# Recognition of a GerMN domain by a minibinder

The site on this GerMN domain-containing protein posed a mixed chemical problem. It offered a strand with backbone groups available for hydrogen bonding, nonpolar side chains nearby, and flanking loops rich in polar and charged residues. A binder had to cover the oily surface while compensating any polar groups it took out of water.

Target sequence: MLIFCAGCSKKDDEDTQSKDGTGIYYTNKTYTKLIRKDKDIDVQMNSQLGAEELLDEMSRVGRNSKYKTAIPEDINISNVTVSNNIAYVDFSVGYKKIEPNEDVICKAAIVYTLTQLKGVGYVEFTVSGRPIIDTDGKLIGALNRDSFIFGELPME

Starting binder sequence: QLSKALQILKEMLDKIANAPDDDEGGGGFYLTSLEYLKKLSPEEREILEKMIREAAAKKRARRAQ

Structure prediction before any mutation:
């Protein structure tokens, strides 16, 4: 049991997809927070086209943005393919050099955004077509919203 | 002495604690990956809890200036 709930008195069921409508996930300047911009998403659309459209939207910054794309500078998503409830997202080779906070934010933003599509329950990431290996030499595998834990510093 | 997972979590907490106040605007939540948290021993989880409290204290002190 993970205990990373630092002072959240109203435990949100942050992984429920039906709670607050839909949106596109972005980040702040320092890549320390995940920020949702509300947007109506056709969650029933073709999941391949939907994934392509949502990733494109994540890459753009709006006119009045107080936030940034969660995709780090100099990193591109080379390809997305949806098959059997999994979106396979491939990063360019530069992804190997990003900082851990950027890595977590980028993956979380993509997972939270894409899994709003009915045909996408998981996201699996590669870099230049190769699986991502964690610090223990194990494959990271497919991720969902439960792969990430929300936390707040106990500022009281 | 710290495991790689705990070192990574510490680095992320330091960035959260040191983030500028003007970068804290808007909604959103600080997060981490379950991947790192599940690798921690019970002892390391106690260390992480202490690190979280220290990060919060640092941020409170900075805001009080």

The 65-residue binder comprised a first helix, a loop, a short strand and two further helices. Each variant was made from the best design so far, called the template, and judged against it. All effects came from comparing predicted interfaces, so structures and outcomes alike were computed, not measured.

## 1. L31F

L31F was predicted to leave the binder about as potent as the template. On the binder's strand, leucine had nestled against target L34, V104, I105 and F150. Phenylalanine only grazed target I149, while binder S33 gained contact with target F148. The contacts did not explain why losing so much packing cost so little. Leucine was retained.

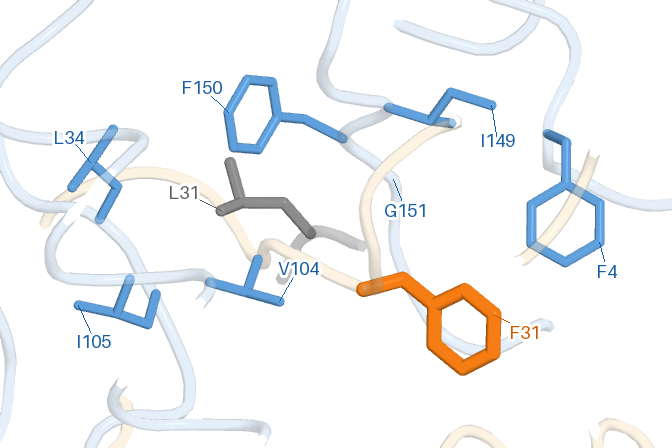
L31F near target L34, V104, I105, I149 and F150, with the old side chain gray, the new one orange and target residues blue. In every panel, a dashed line is a polar contact in that particular model; a bond that most other predictions lack is treated as absent in the text.

## 2. D23Y, L31D and E35A

With D23Y, L31D and E35A introduced, the prediction was far looser binding. In the binder's loop, D23 had hydrogen-bonded to target N28, K29 and T30, and in its second helix E35 had lain near target D134 and I140. The variant could not be placed reliably. A carboxylate in the nonpolar surroundings of binder L31 was a plausible cause, but so was the loss of the loop's bonds.

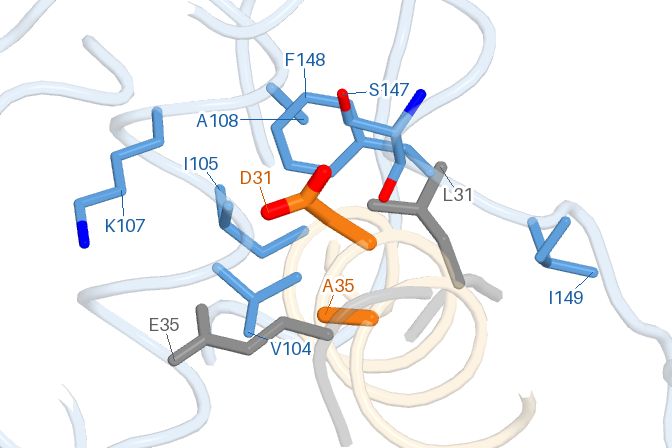
L31D and E35A, overlaid on the template's pose, with target V104, I105, F148 and I149.

## 3. I16A, L31E and T32P

Together, I16A, L31E and T32P were expected to weaken binding greatly. I16, in the binder's first helix, had touched target T32 and L153, and the backbone of binder T32 had paired with target I149. No dependable pose emerged. Reduced packing, a buried charge and disrupted strand pairing could each have contributed.

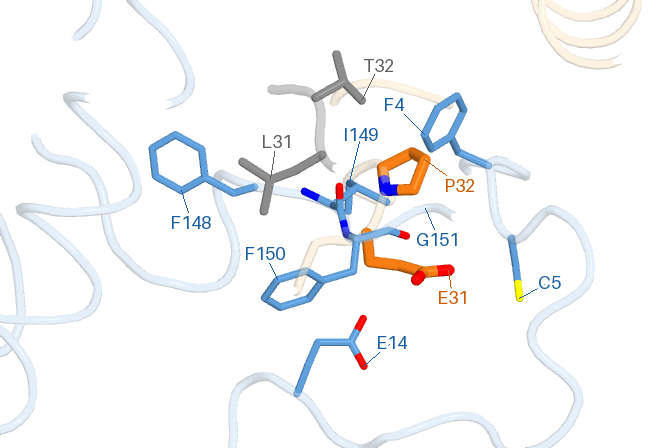
L31E and T32P, overlaid on the template's pose, with target F4, I149 and F150.

## 4. A19Y, E24W and G25Q

In the variant carrying A19Y, E24W and G25Q, the modelled interaction was strongly disfavoured. The original loop residues had only brushed target T30, T32 and K33, so their contacts explained little, and the variant's placement was uncertain. Larger side chains or the loss of a flexible glycine may have distorted the loop.

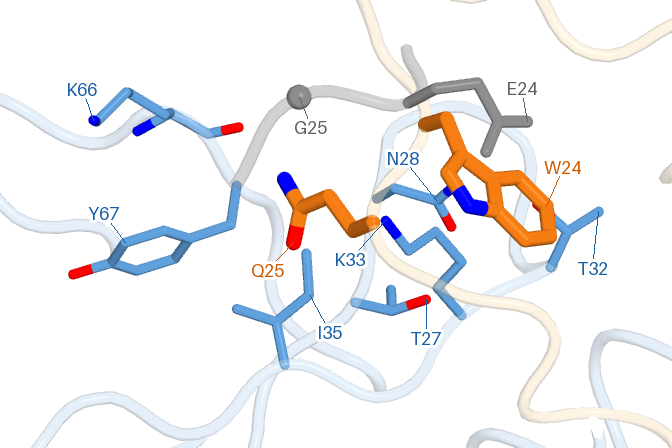
E24W and G25Q, overlaid on the template's pose, with target T32, K33 and I35.

## 5. M12F, Y30F and I52M

When M12F, Y30F and I52M were modelled, the variant came out ahead of the template. In the first helix, F12 kept methionine's contact with target N101 and traded target P100 and V104 for T32. On the strand, F30 kept the backbone bond to target G151 and exchanged target K33 for the nonpolar F4 and L153. In the third helix, M52 still met target F4 but reached target L2 and L153 in place of P154.

Binder L31 and E35 also gained hydrogen bonds to the backbones of target T32 and T135, respectively, while binder R63 left target M155. A better-knit hydrophobic cluster may have been responsible, although no single mutation could be credited. This variant became the template.

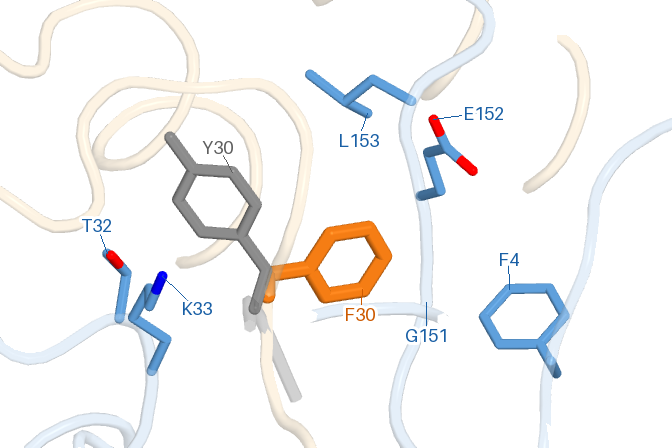
Y30F with target F4, K33, G151, E152 and L153.

## 6. G25L

When G25L was applied, predicted binding went down. The loop glycine had lightly touched target N28, T32 and K33. Leucine reached target I35 and Y67, and binder D23 gained packing against target T30, but binder E24 lost target K66. The added contacts may not have repaid the loss of glycine's backbone freedom.

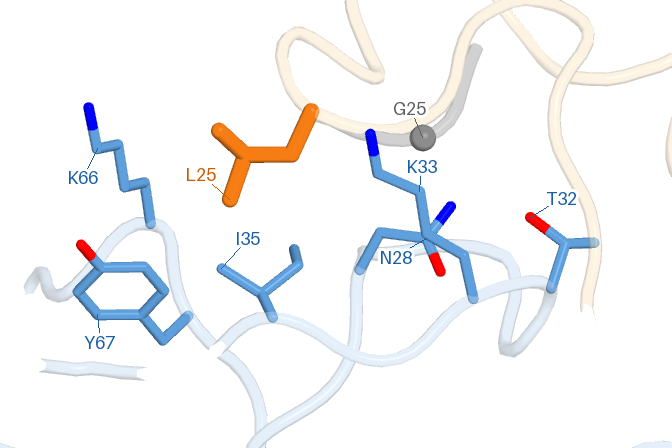
G25L with target K33, I35, K66 and Y67.

## 7. E35D

E35D left the binder's computed potency about equal to the template's. The shorter acid lost glutamate's hydrogen bond to the target T135 backbone and remained close to the like charge of target D134. That bond was perhaps worth little at such a polar site. The template kept glutamate.

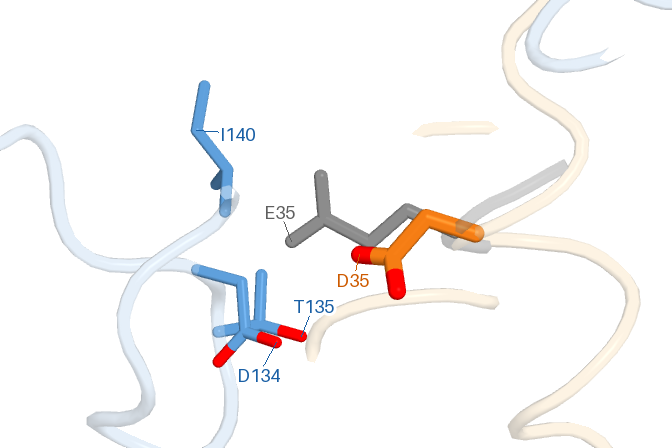
E35D with target D134, T135 and I140.

## 8. I16V

Introducing I16V gave tighter predicted binding. Valine, one carbon smaller, rested against target T32 and L153 just as isoleucine had. Elsewhere, binder E24 lost contact with target K66, and binder L31 with target V104. These changes did not account for the gain. The mutation was carried forward in the new template.

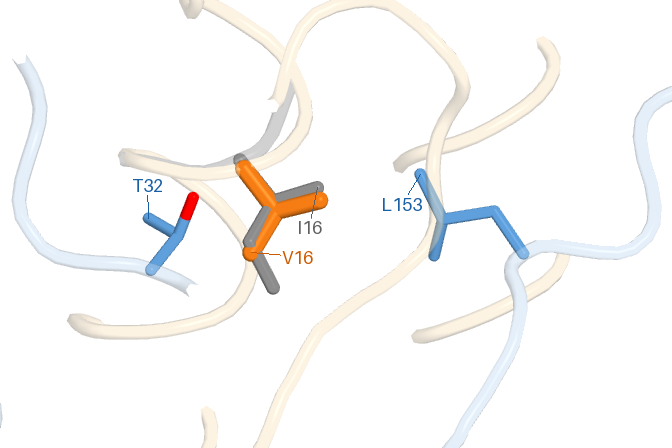
I16V with target T32 and L153.

## 9. T32P

T32P alone was expected to weaken binding severely. The backbone hydrogen bond from this strand position to target I149 disappeared, leaving proline in glancing contact with target V104. The binder shifted: its G28 lost a backbone bond to target L153, and its F30 no longer packed against target G151 and E152, although its K15 gained a bond to target N101. Proline lacks an amide hydrogen and restricts the backbone, which probably spoiled the strand pairing.

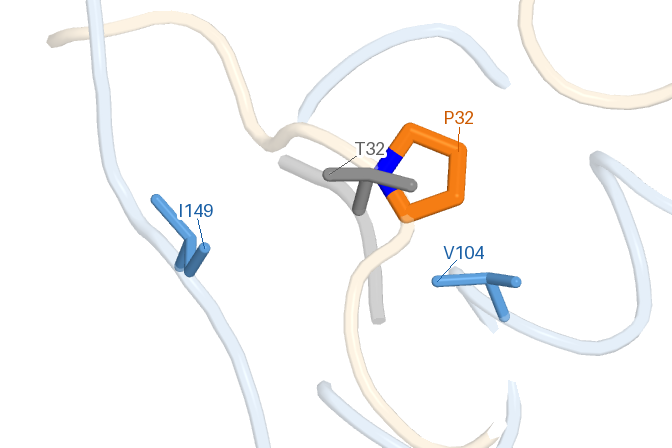
T32P with target V104 and I149.

## 10. F30L, L37T and K59Q

With F30L, L37T and K59Q, association was predicted to be heavily disfavoured. Binder L30 preserved the backbone bond to target G151 but lost the ring's packing. In the second helix, T37 kept target I149 and lost target F4, while in the third, Q59 gave up target M155. Thinner nonpolar coverage was the likely cost, though its division among the mutations was unknown.

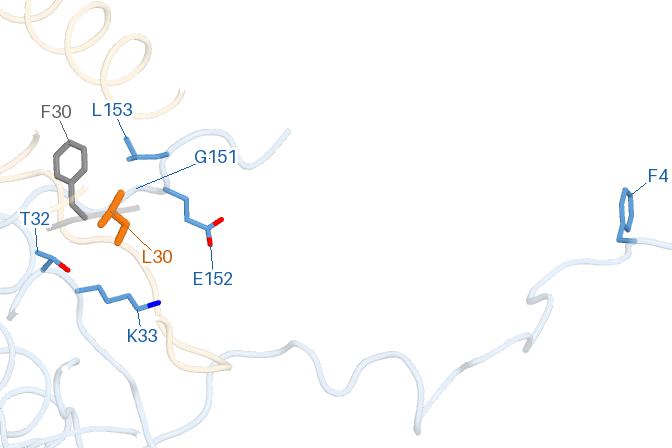
F30L with target F4, G151, E152 and L153.

## 11. K39P

K39P came out far behind the template in the prediction. From the second helix, lysine had formed a salt bridge with target D136 and a hydrogen bond with target T135. Proline made no lasting contact, and binder E35 also lost its bond to the target T135 backbone. Both the missing charge and a disturbed helix could have mattered.

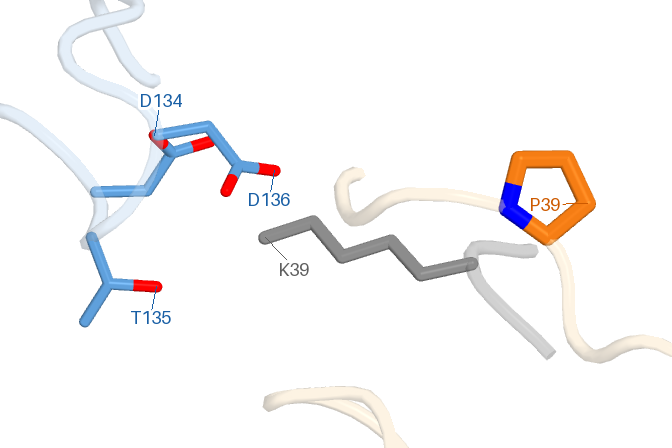
K39P with target D134, T135 and D136.

## 12. P20I, L34I and E35L

On applying P20I, L34I and E35L, computed binding fell sharply. Binder L34, at the start of the second helix, had bonded to the backbone of target S147 and packed against target S147 and I149. Isoleucine scarcely reached either. Binder L35 lost glutamate's bonds to target T135, and loop position 20 lost its faint contact with target T30. The pose moved, and binder D23 lost hydrogen bonds to target N28 and T30. Isoleucine's branching near the backbone may have contributed, but it was not tested alone.

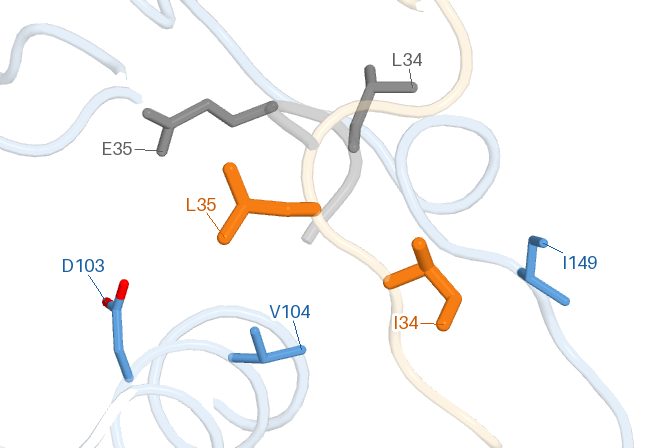
L34I and E35L, with the template overlaid on the new pose, beside target D103, V104 and I149.

## 13. D23E, T32P and M52R

D23E, T32P and M52R were predicted to render the binder far less potent, and no trustworthy pose was found. T32P had been damaging alone and could have sufficed. Lengthening the acid that bonded to target N28, K29 and T30, or placing a charge where methionine had met target L2 and F4, may have added to the harm.

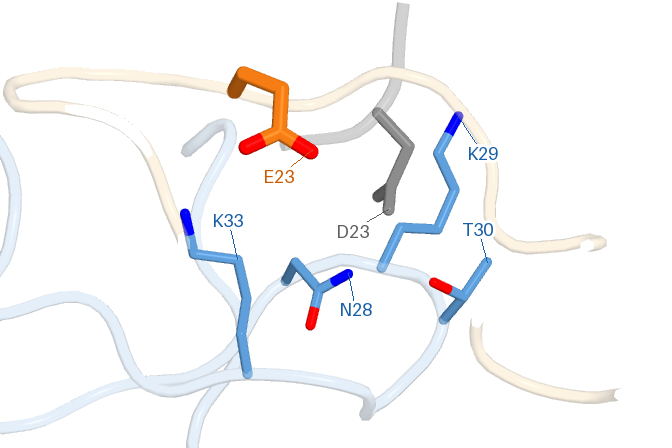
D23E, overlaid on the template's pose, with target N28, K29 and T30.

## 14. F12E

Introducing F12E led to looser modelled binding. The ring had lain against target T32 and N101, and glutamate kept only the latter. Binder S33 and Y36 lost contact with target V104, although binder L31 regained it. Despite its polar neighbours, this first-helix position appeared to prefer nonpolar bulk to an acid.

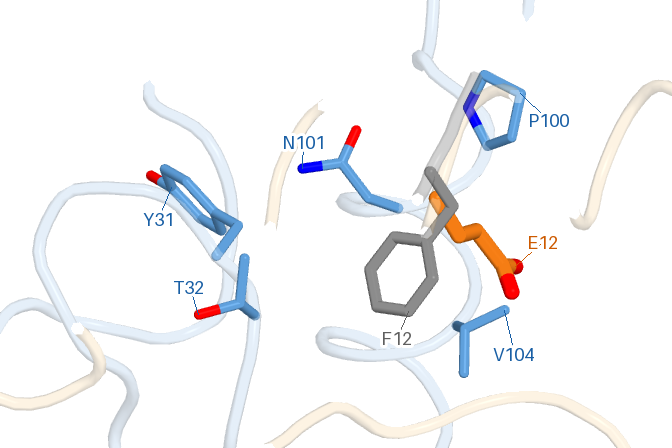
F12E with target T32, N101 and V104.

## 15. F30L, T32P and M52K

F30L, T32P and M52K were expected to weaken binding drastically. The strand's backbone bonds to target G151 and I149 vanished, as did the bond from binder G28 to target L153. Lysine did not reproduce methionine's packing against target L2 and F4. A new bond from binder Y36 to target D103 apparently could not compensate, and proline again offered a sufficient explanation.

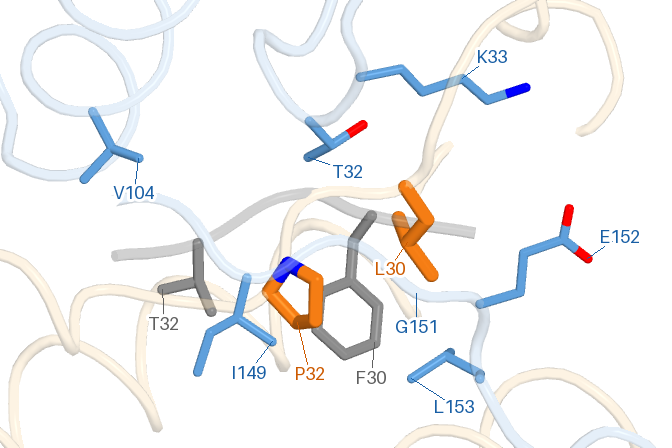
F30L and T32P with target I149, G151, E152 and L153.

## 16. I8E, F30Q and L31E

Under I8E, F30Q and L31E, the predicted interaction was much less favourable. Binder I8, in the first helix, had covered target P100, while the strand residues had packed against a surface including target F4, I105, F148, F150 and L153. The variant had no reliable placement. Its polar side chains were probably costly to bury there, but their effects could not be separated.

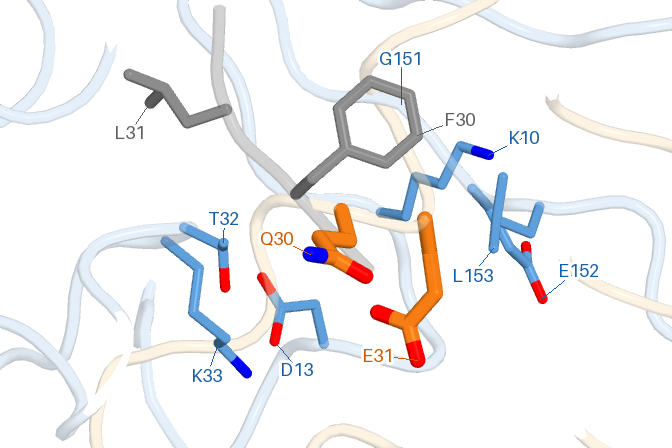
F30Q and L31E, overlaid on the template's pose, with target T32, G151, E152 and L153.

## The final design and the target's preferences

The best design was variant 8, carrying M12F, I16V, Y30F and I52M. It was predicted to bind far better than the starting binder, and its interface was modelled with confidence.

Final binder sequence: QLSKALQILKEFLDKVANAPDDDEGGGGFFLTSLEYLKKLSPEEREILEKMMREAAAKKRARRAQ

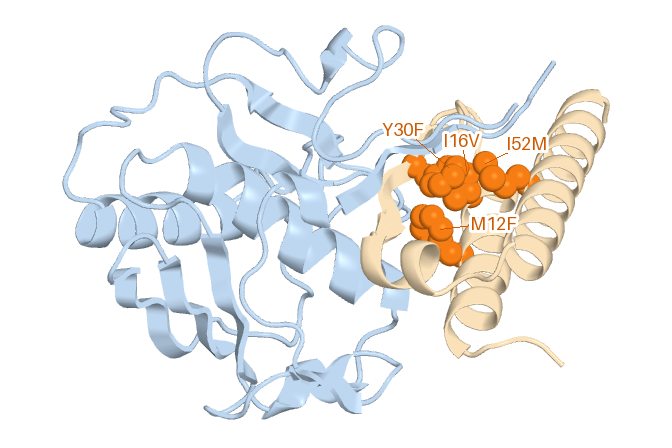
The final complex, with the target pale blue, the binder pale orange and side chains that differ from the start as orange spheres.

The predictions favoured a binder whose backbone at positions 28, 30, 32 and 34 paired with target L153, G151, I149 and S147. Around this they favoured nonpolar side chains. Binder F30, L37 and M52 gathered on target F4, and binder position 31 accepted leucine or phenylalanine. In the first helix, phenylalanine outperformed glutamate at 12, and valine outperformed isoleucine at 16. At the polar margins, binder D23 bonded to the target loop around N28, binder K39 paired with target D136, and either acid served at binder position 35.

The clearest substitutions to avoid in the binder were proline at 32 or 39, leucine at 25 and glutamate at 12. Acids at 31 and positive charges at 52 also accompanied large predicted losses, but only alongside other mutations, so the case against them remained an inference.